Student: The site on bacterial translation initiation factor IF-1 mixes greasy side chains with charged ones, across strands and loops. How does a nanobody cover the nonpolar parts while giving the polar groups partners as good as the water they lose?

The target sequence is: MAKEAKIRVEGKVLKVNHDVYEVELPNKAIIMAHVSGQMRMNVIRILPGDTVVVEMSPYDLKRGRITYRK

The starting nanobody is: QLQLVESGGGLVQAGGSLRLSCTASGFTGAMGWFRQGPGKEREFVASIIWKLGITYYADSVKGRFTISRDNAKNTLYLQMNSLKSEDTAVYYCAADKLTDIDPIRDPSGYSYWGKGTRVTVSS

Predicted starting complex, target first:
Amino acid sequence: MAKEAKIRVEGKVLKVNHDVYEVELPNKAIIMAHVSGQMRMNVIRILPGDTVVVEMSPYDLKRGRITYRK
Amino acid sequence: QLQLVESGGGLVQAGGSLRLSCTASGFTGAMGWFRQGPGKEREFVASIIWKLGITYYADSVKGRFTISRDNAKNTLYLQMNSLKSEDTAVYYCAADKLTDIDPIRDPSGYSYWGKGTRVTVSS
């Protein structure tokens, strides 16, 4: 089974606008992320200032998926 | 077939500095440095998420070692300052096409390894 390339990093939520989250990564880049379907199913709320884990494609460094709130 | 070639190891006195290099033959998602001292298991030193430049360090080397990359040359560096005798080891360059928070510090997260370069720190 072939591995797909993924980037998983922690980031800090700066702004929340409806279902889109601005997340600052440790390199100071700001990306636009959505919550994972699993997090929506669990009704997890994410607020500015929260630390989250974001999953990104190495081929799209401007967007990501929030998979975990710390 | 990703190949990794390390260089820069040698003998240095405690308190000294050394820079290791590792050239990759192709694309990587993560690269890192691991080391193995005499009679010890291979341990994490530092790693980098290649495209983002985000770095991680073992507590034992924070503030003394700096990992960096030259994207144009596909080369990873480890600047080692304030060297101590416990830094004596064979240093291995490692790479993988995947990145993950937990495996980025664990040898099992890396599929490609160099042959290693020996660093000896004398008192």

Tutor: We can approach that by comparing each substitution with the parent, the best design so far. All structures and outcomes here come from a computational model, so they are plausible predictions that no measurement has confirmed. Numbering runs sequentially along each chain rather than by an antibody scheme.

Student: The first round is T99A. The binder's T99 hydrogen-bonds to the backbone of target K6. What happens with alanine?

Tutor: It scores far above the start and becomes the parent. A99 makes backbone-to-backbone hydrogen bonds with target K6 and R8 and rests against I7. Binder I101 also pairs with the R8 backbone, and binder D100 settles against R8. Elsewhere, binder I49 shifts from target I7 to V9, and binder K51 loses a hydrogen bond to target P58. The smaller side chain probably lets the loop lie close enough to pair with the target's strand.

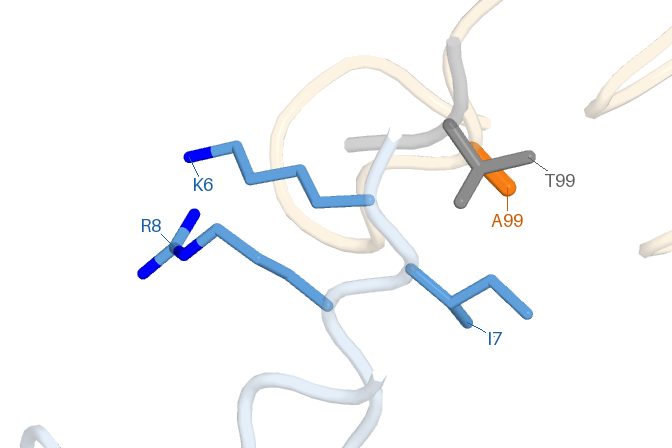
T99A beside target K6, I7 and R8, with the old side chain in gray, the new one in orange and target residues in blue. In every panel, a dashed line is a polar contact in that particular model; the description keeps to bonds found in a majority of the models.

Student: Binder I101 now has that backbone bond and touches target R8, V9 and E10. What about I101M?

Tutor: The calculation sees little difference, so the parent keeps isoleucine. Methionine preserves those contacts and reaches target V53, while binder L52 picks up target V9. The backbone bond needs no particular side chain, and either hydrophobic residue seems to cover this patch adequately.

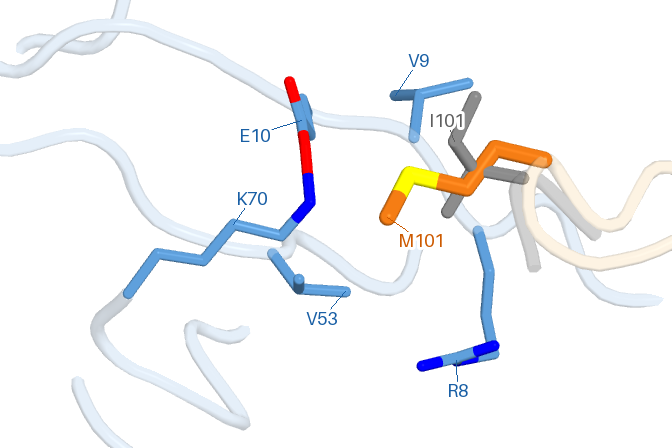
I101M with target R8, V9, E10, V53 and K70.

Student: Binder I54 lies against P26 and N27 in a target loop. How does I54V fare?

Tutor: It scores below the parent and is dropped. Valine touches the same residues, so the contacts alone don't explain the loss. Being one carbon smaller, it may fill the space less snugly.

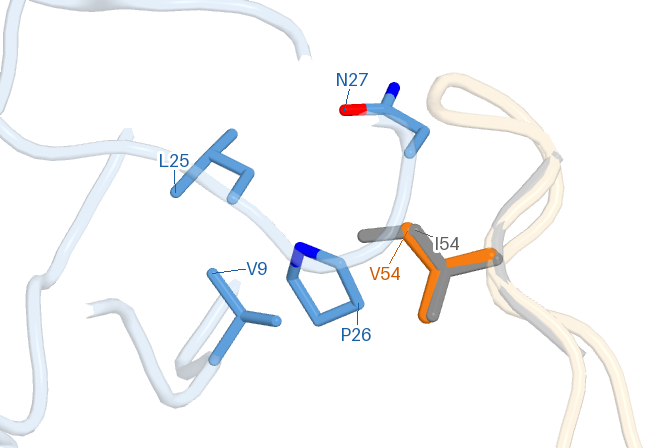
I54V with target V9, L25, P26 and N27.

Student: Next is A99Y, where the binder's alanine pairs with the backbone of target K6 and R8 and touches I7. What is the result?

Tutor: Tyrosine is predicted to impair binding severely, and A99 stays. The model cannot place this variant reliably, so there are no new contacts to interpret. I would infer that the ring is too bulky for a spot where the backbones come so close.

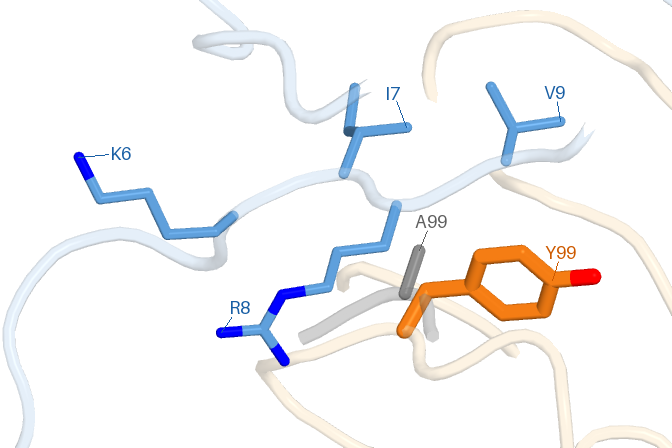
A99Y with target K6, I7, R8 and V9.

Student: And A99V, which replaces the same methyl beside target I7 with a small branched group?

Tutor: That is disfavored by the calculation, though less heavily than tyrosine. Valine retains the backbone bonds to target K6 and R8 and the contact with I7. Its branching may strain that arrangement, so alanine remains.

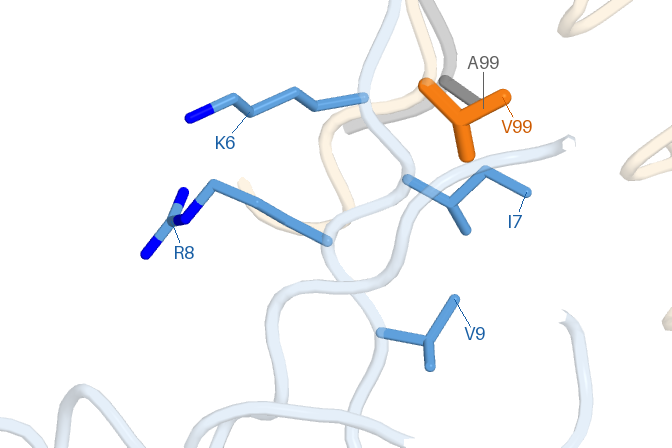
A99V with target K6, I7, R8 and V9.

Student: Binder D100 lies against target R8 and forms a salt bridge with it. What does D100T do?

Tutor: It scores far below the parent, which keeps D100. No dependable bound structure emerges. Threonine can hydrogen-bond but has no negative charge to offer arginine, so losing the salt bridge is the likely cause.

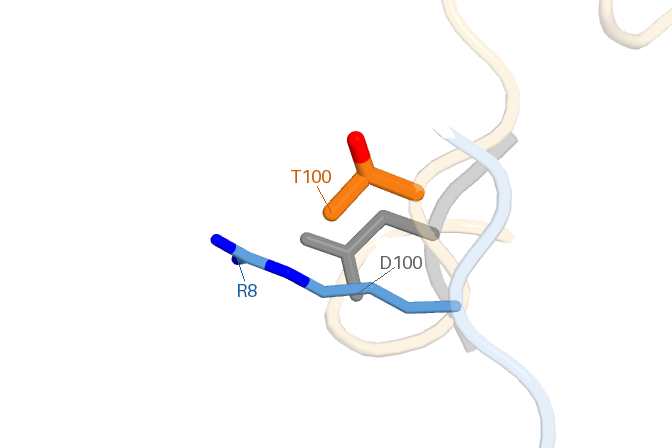
D100T with target R8.

Student: A99L returns to the alanine that pairs with target K6 and R8. How is leucine received?

Tutor: The calculation strongly disfavors it, and it is set aside. Its position on the target is uncertain. Leucine would ordinarily suit a neighbor like target I7, which suggests that the obstacle is a lack of room.

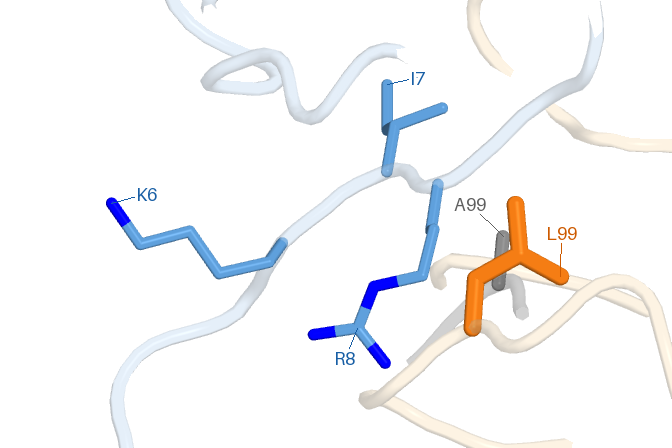
A99L with target K6, I7 and R8.

Student: Binder L52 nestles among target I7, L25, M56 and L61, and its backbone hydrogen-bonds to N27. What comes of L52Y?

Tutor: Predicted binding is greatly impaired, so leucine stays. The model settles on no trustworthy arrangement for the complex. Those nonpolar target side chains form a pocket that probably cannot accommodate a long, rigid ring tipped with a hydroxyl.

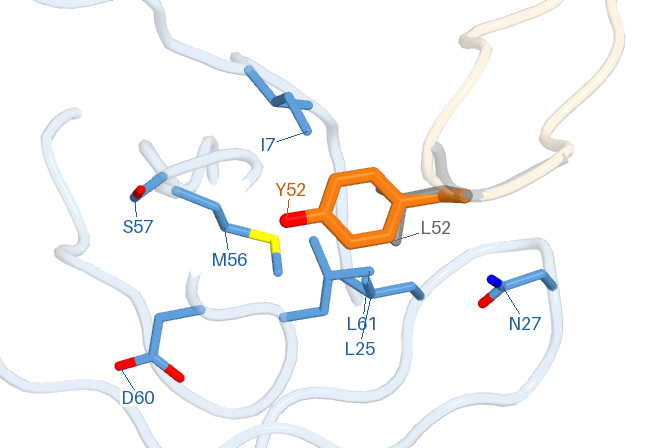
L52Y laid onto the parent's pose, with target I7, L25, N27, M56, S57, D60 and L61.

Student: In the parent, binder L98 touches A5 in a target loop. What about L98N?

Tutor: This substitution is predicted to improve binding, and the new parent carries it along with T99A. N98 gives up the A5 contact and hydrogen-bonds to the backbone of target K6. A polar bond beside the paired backbones seems to be worth more here than leucine's modest nonpolar contact.

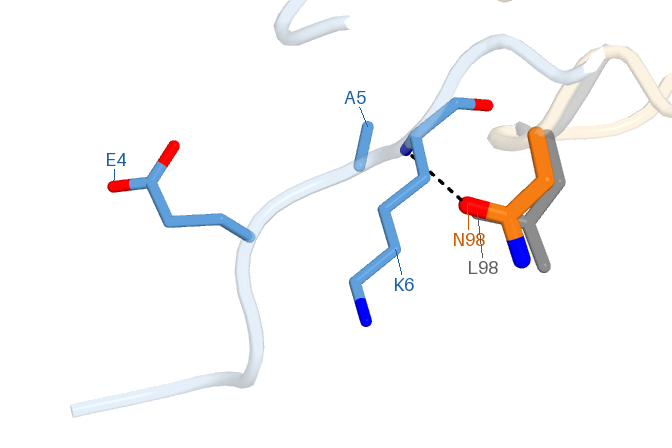
L98N with target E4, A5 and K6.

Student: On that parent, A99 still touches target I7 and pairs with K6 and R8, which are both positively charged. How does A99E do?

Tutor: It scores far below the parent and is not kept. There is no reliable model of its contacts. Position 99 meets those basic residues through their backbone, so glutamate probably brings bulk and charge into a tight space beside I7 without a compensating salt bridge.

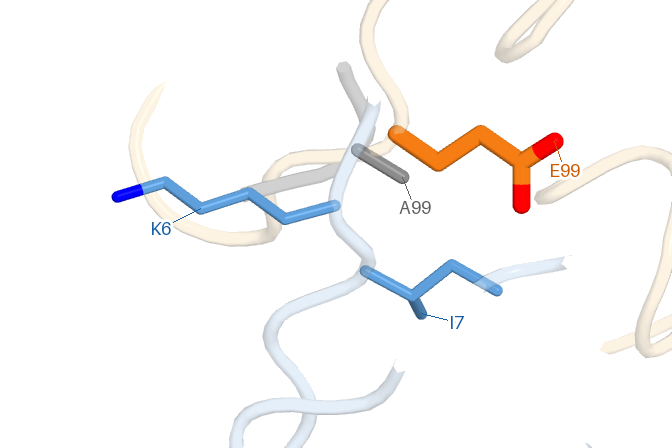
A99E with target K6 and I7.

Student: I54N puts an amide where the binder's isoleucine meets target P26 and N27. What is predicted?

Tutor: It is heavily disfavored, and I54 is retained. Asparagine touches P26 but no longer N27, and binder L52 loses contact with target L61. Taken with valine, this suggests that the position needs enough nonpolar bulk, perhaps partly to keep L52 seated.

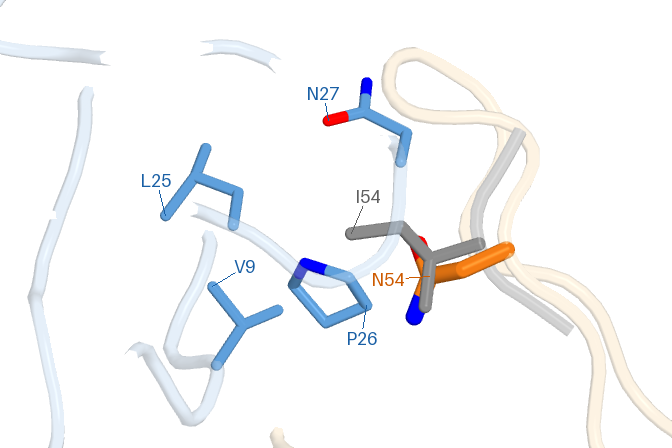
I54N with target V9, L25, P26 and N27.

Student: Binder L52 currently contacts target I7, L25 and L61, with its backbone bonded to N27. Where does L52V land?

Tutor: Below the parent, so it goes no further. Valine holds on to the N27 bond and to L61 but no longer reaches I7 or L25. With valine apparently too short and tyrosine too large, the pocket seems sized for leucine.

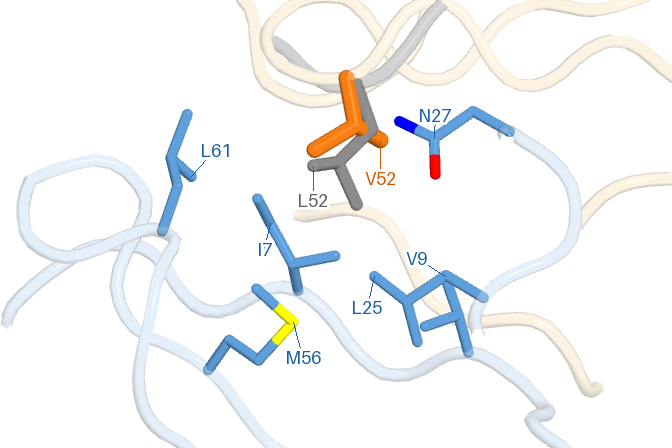
L52V with target I7, V9, L25, N27, M56 and L61.

Student: A99F swaps the methyl against target I7 for a ring without a hydroxyl. How does that round go?

Tutor: Phenylalanine is predicted to impair binding sharply, and the parent is unchanged. Yet it keeps the backbone bonds to target K6 and R8 and touches I7, R8 and V9. Meanwhile, binder L52 loses target L25. The ring may gain its contacts by disturbing the fit nearby, so touching more of the target need not help.

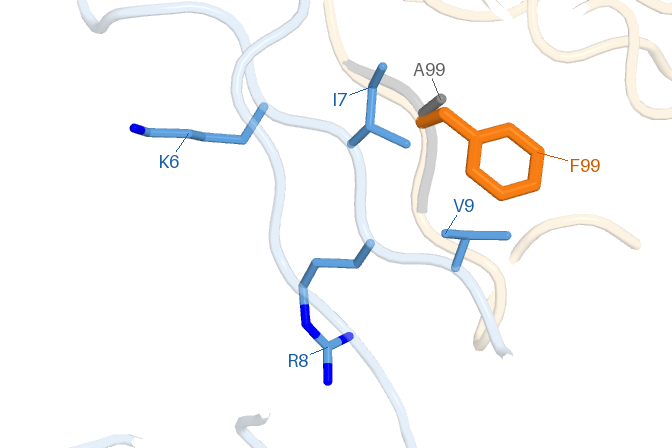
A99F with target K6, I7, R8 and V9.

Student: In this parent, binder K51 lies against target P58 and L61 and again hydrogen-bonds to the P58 backbone. What does K51M change?

Tutor: It scores about level with the parent, so lysine stays. Methionine lacks the hydrogen bond but still touches P58 and L61. Lysine's hydrocarbon stem, which methionine mimics, may therefore matter more than its charged tip.

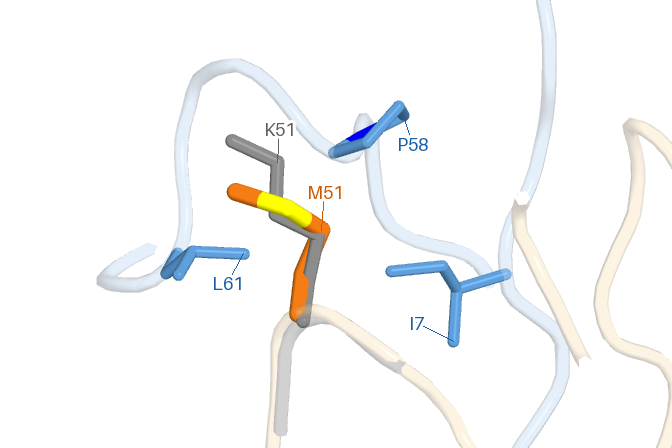
K51M with target I7, P58 and L61.

Student: Binder P103 makes no consistent contact with the target. What happens with P103L?

Tutor: The calculation favors it, and it joins T99A and L98N in the parent. Leucine has no lasting target contact either, so the contacts offer no explanation. Replacing proline might let the binder loop adopt a more suitable shape, but that is conjecture.

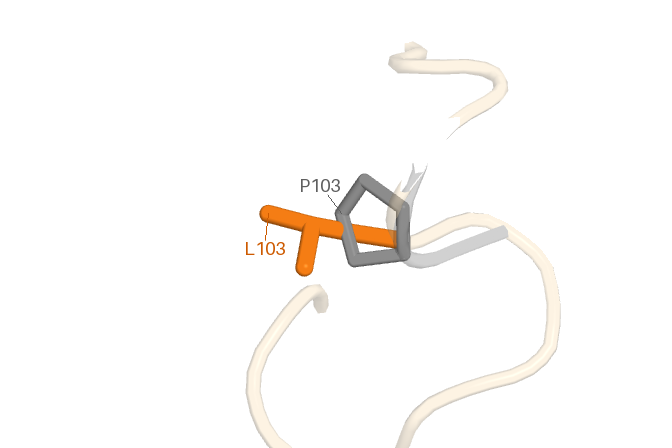
P103L, with no target residue near enough to be drawn.

Student: Binder I54 still rests on target P26 and N27. How does I54M compare?

Tutor: It scores below the parent and is discarded. Methionine keeps those contacts and adds target V9, but binder I49 loses touch with target I7 and V9. The longer chain may displace its neighbor. Alongside valine and asparagine, it suggests that shape matters here as well as nonpolar character.

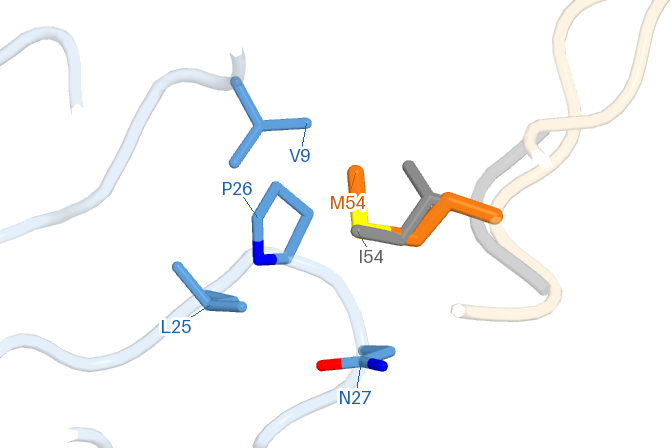
I54M with target V9, L25, P26 and N27.

Student: Which design comes out best overall?

Tutor: The one combining L98N, T99A and P103L. It scores far above the start, and its interface is predicted with confidence.

Its sequence is: QLQLVESGGGLVQAGGSLRLSCTASGFTGAMGWFRQGPGKEREFVASIIWKLGITYYADSVKGRFTISRDNAKNTLYLQMNSLKSEDTAVYYCAADKNADIDLIRDPSGYSYWGKGTRVTVSS

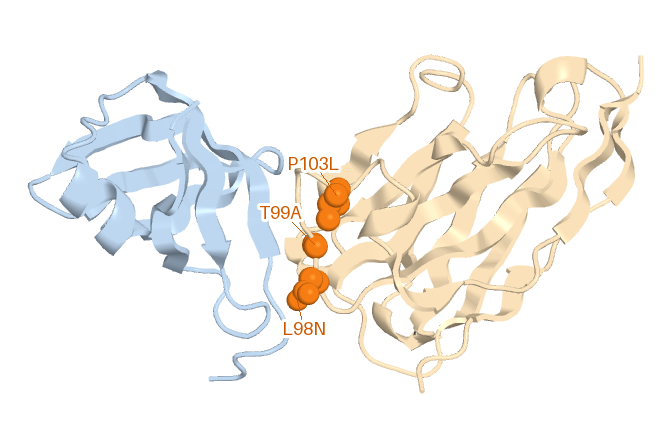
The whole final complex, with the target in pale blue, the binder in pale orange and the side chains that differ from the start as orange spheres.

Student: So what does this target want from a binder?

Tutor: The predictions favor a binder loop that pairs its backbone with target K6 and R8. That goes with a very small side chain at binder position 99, where alanine beats everything else tried, and an asparagine at 98 to bond with the K6 backbone. Binder D100 supplies a negative charge for target R8, as does D102, which is not tested separately. Position 101 takes isoleucine or methionine, and leucine is preferred to proline at 103 for unclear reasons.

They also favor closely fitted nonpolar side chains: binder L52 among target I7, L25 and L61, and binder I54 against target P26 and N27. Binder position 51 accepts lysine or methionine beside target P58 and L61. Binder I49 covers target I7 and V9, and binder F27 meets target A5 and P58, though neither is varied.

The changes to avoid, by these predictions, are bulk or branching at 99, loss of the acid at 100, a shorter or aromatic residue at 52, and a smaller, polar or longer one at 54.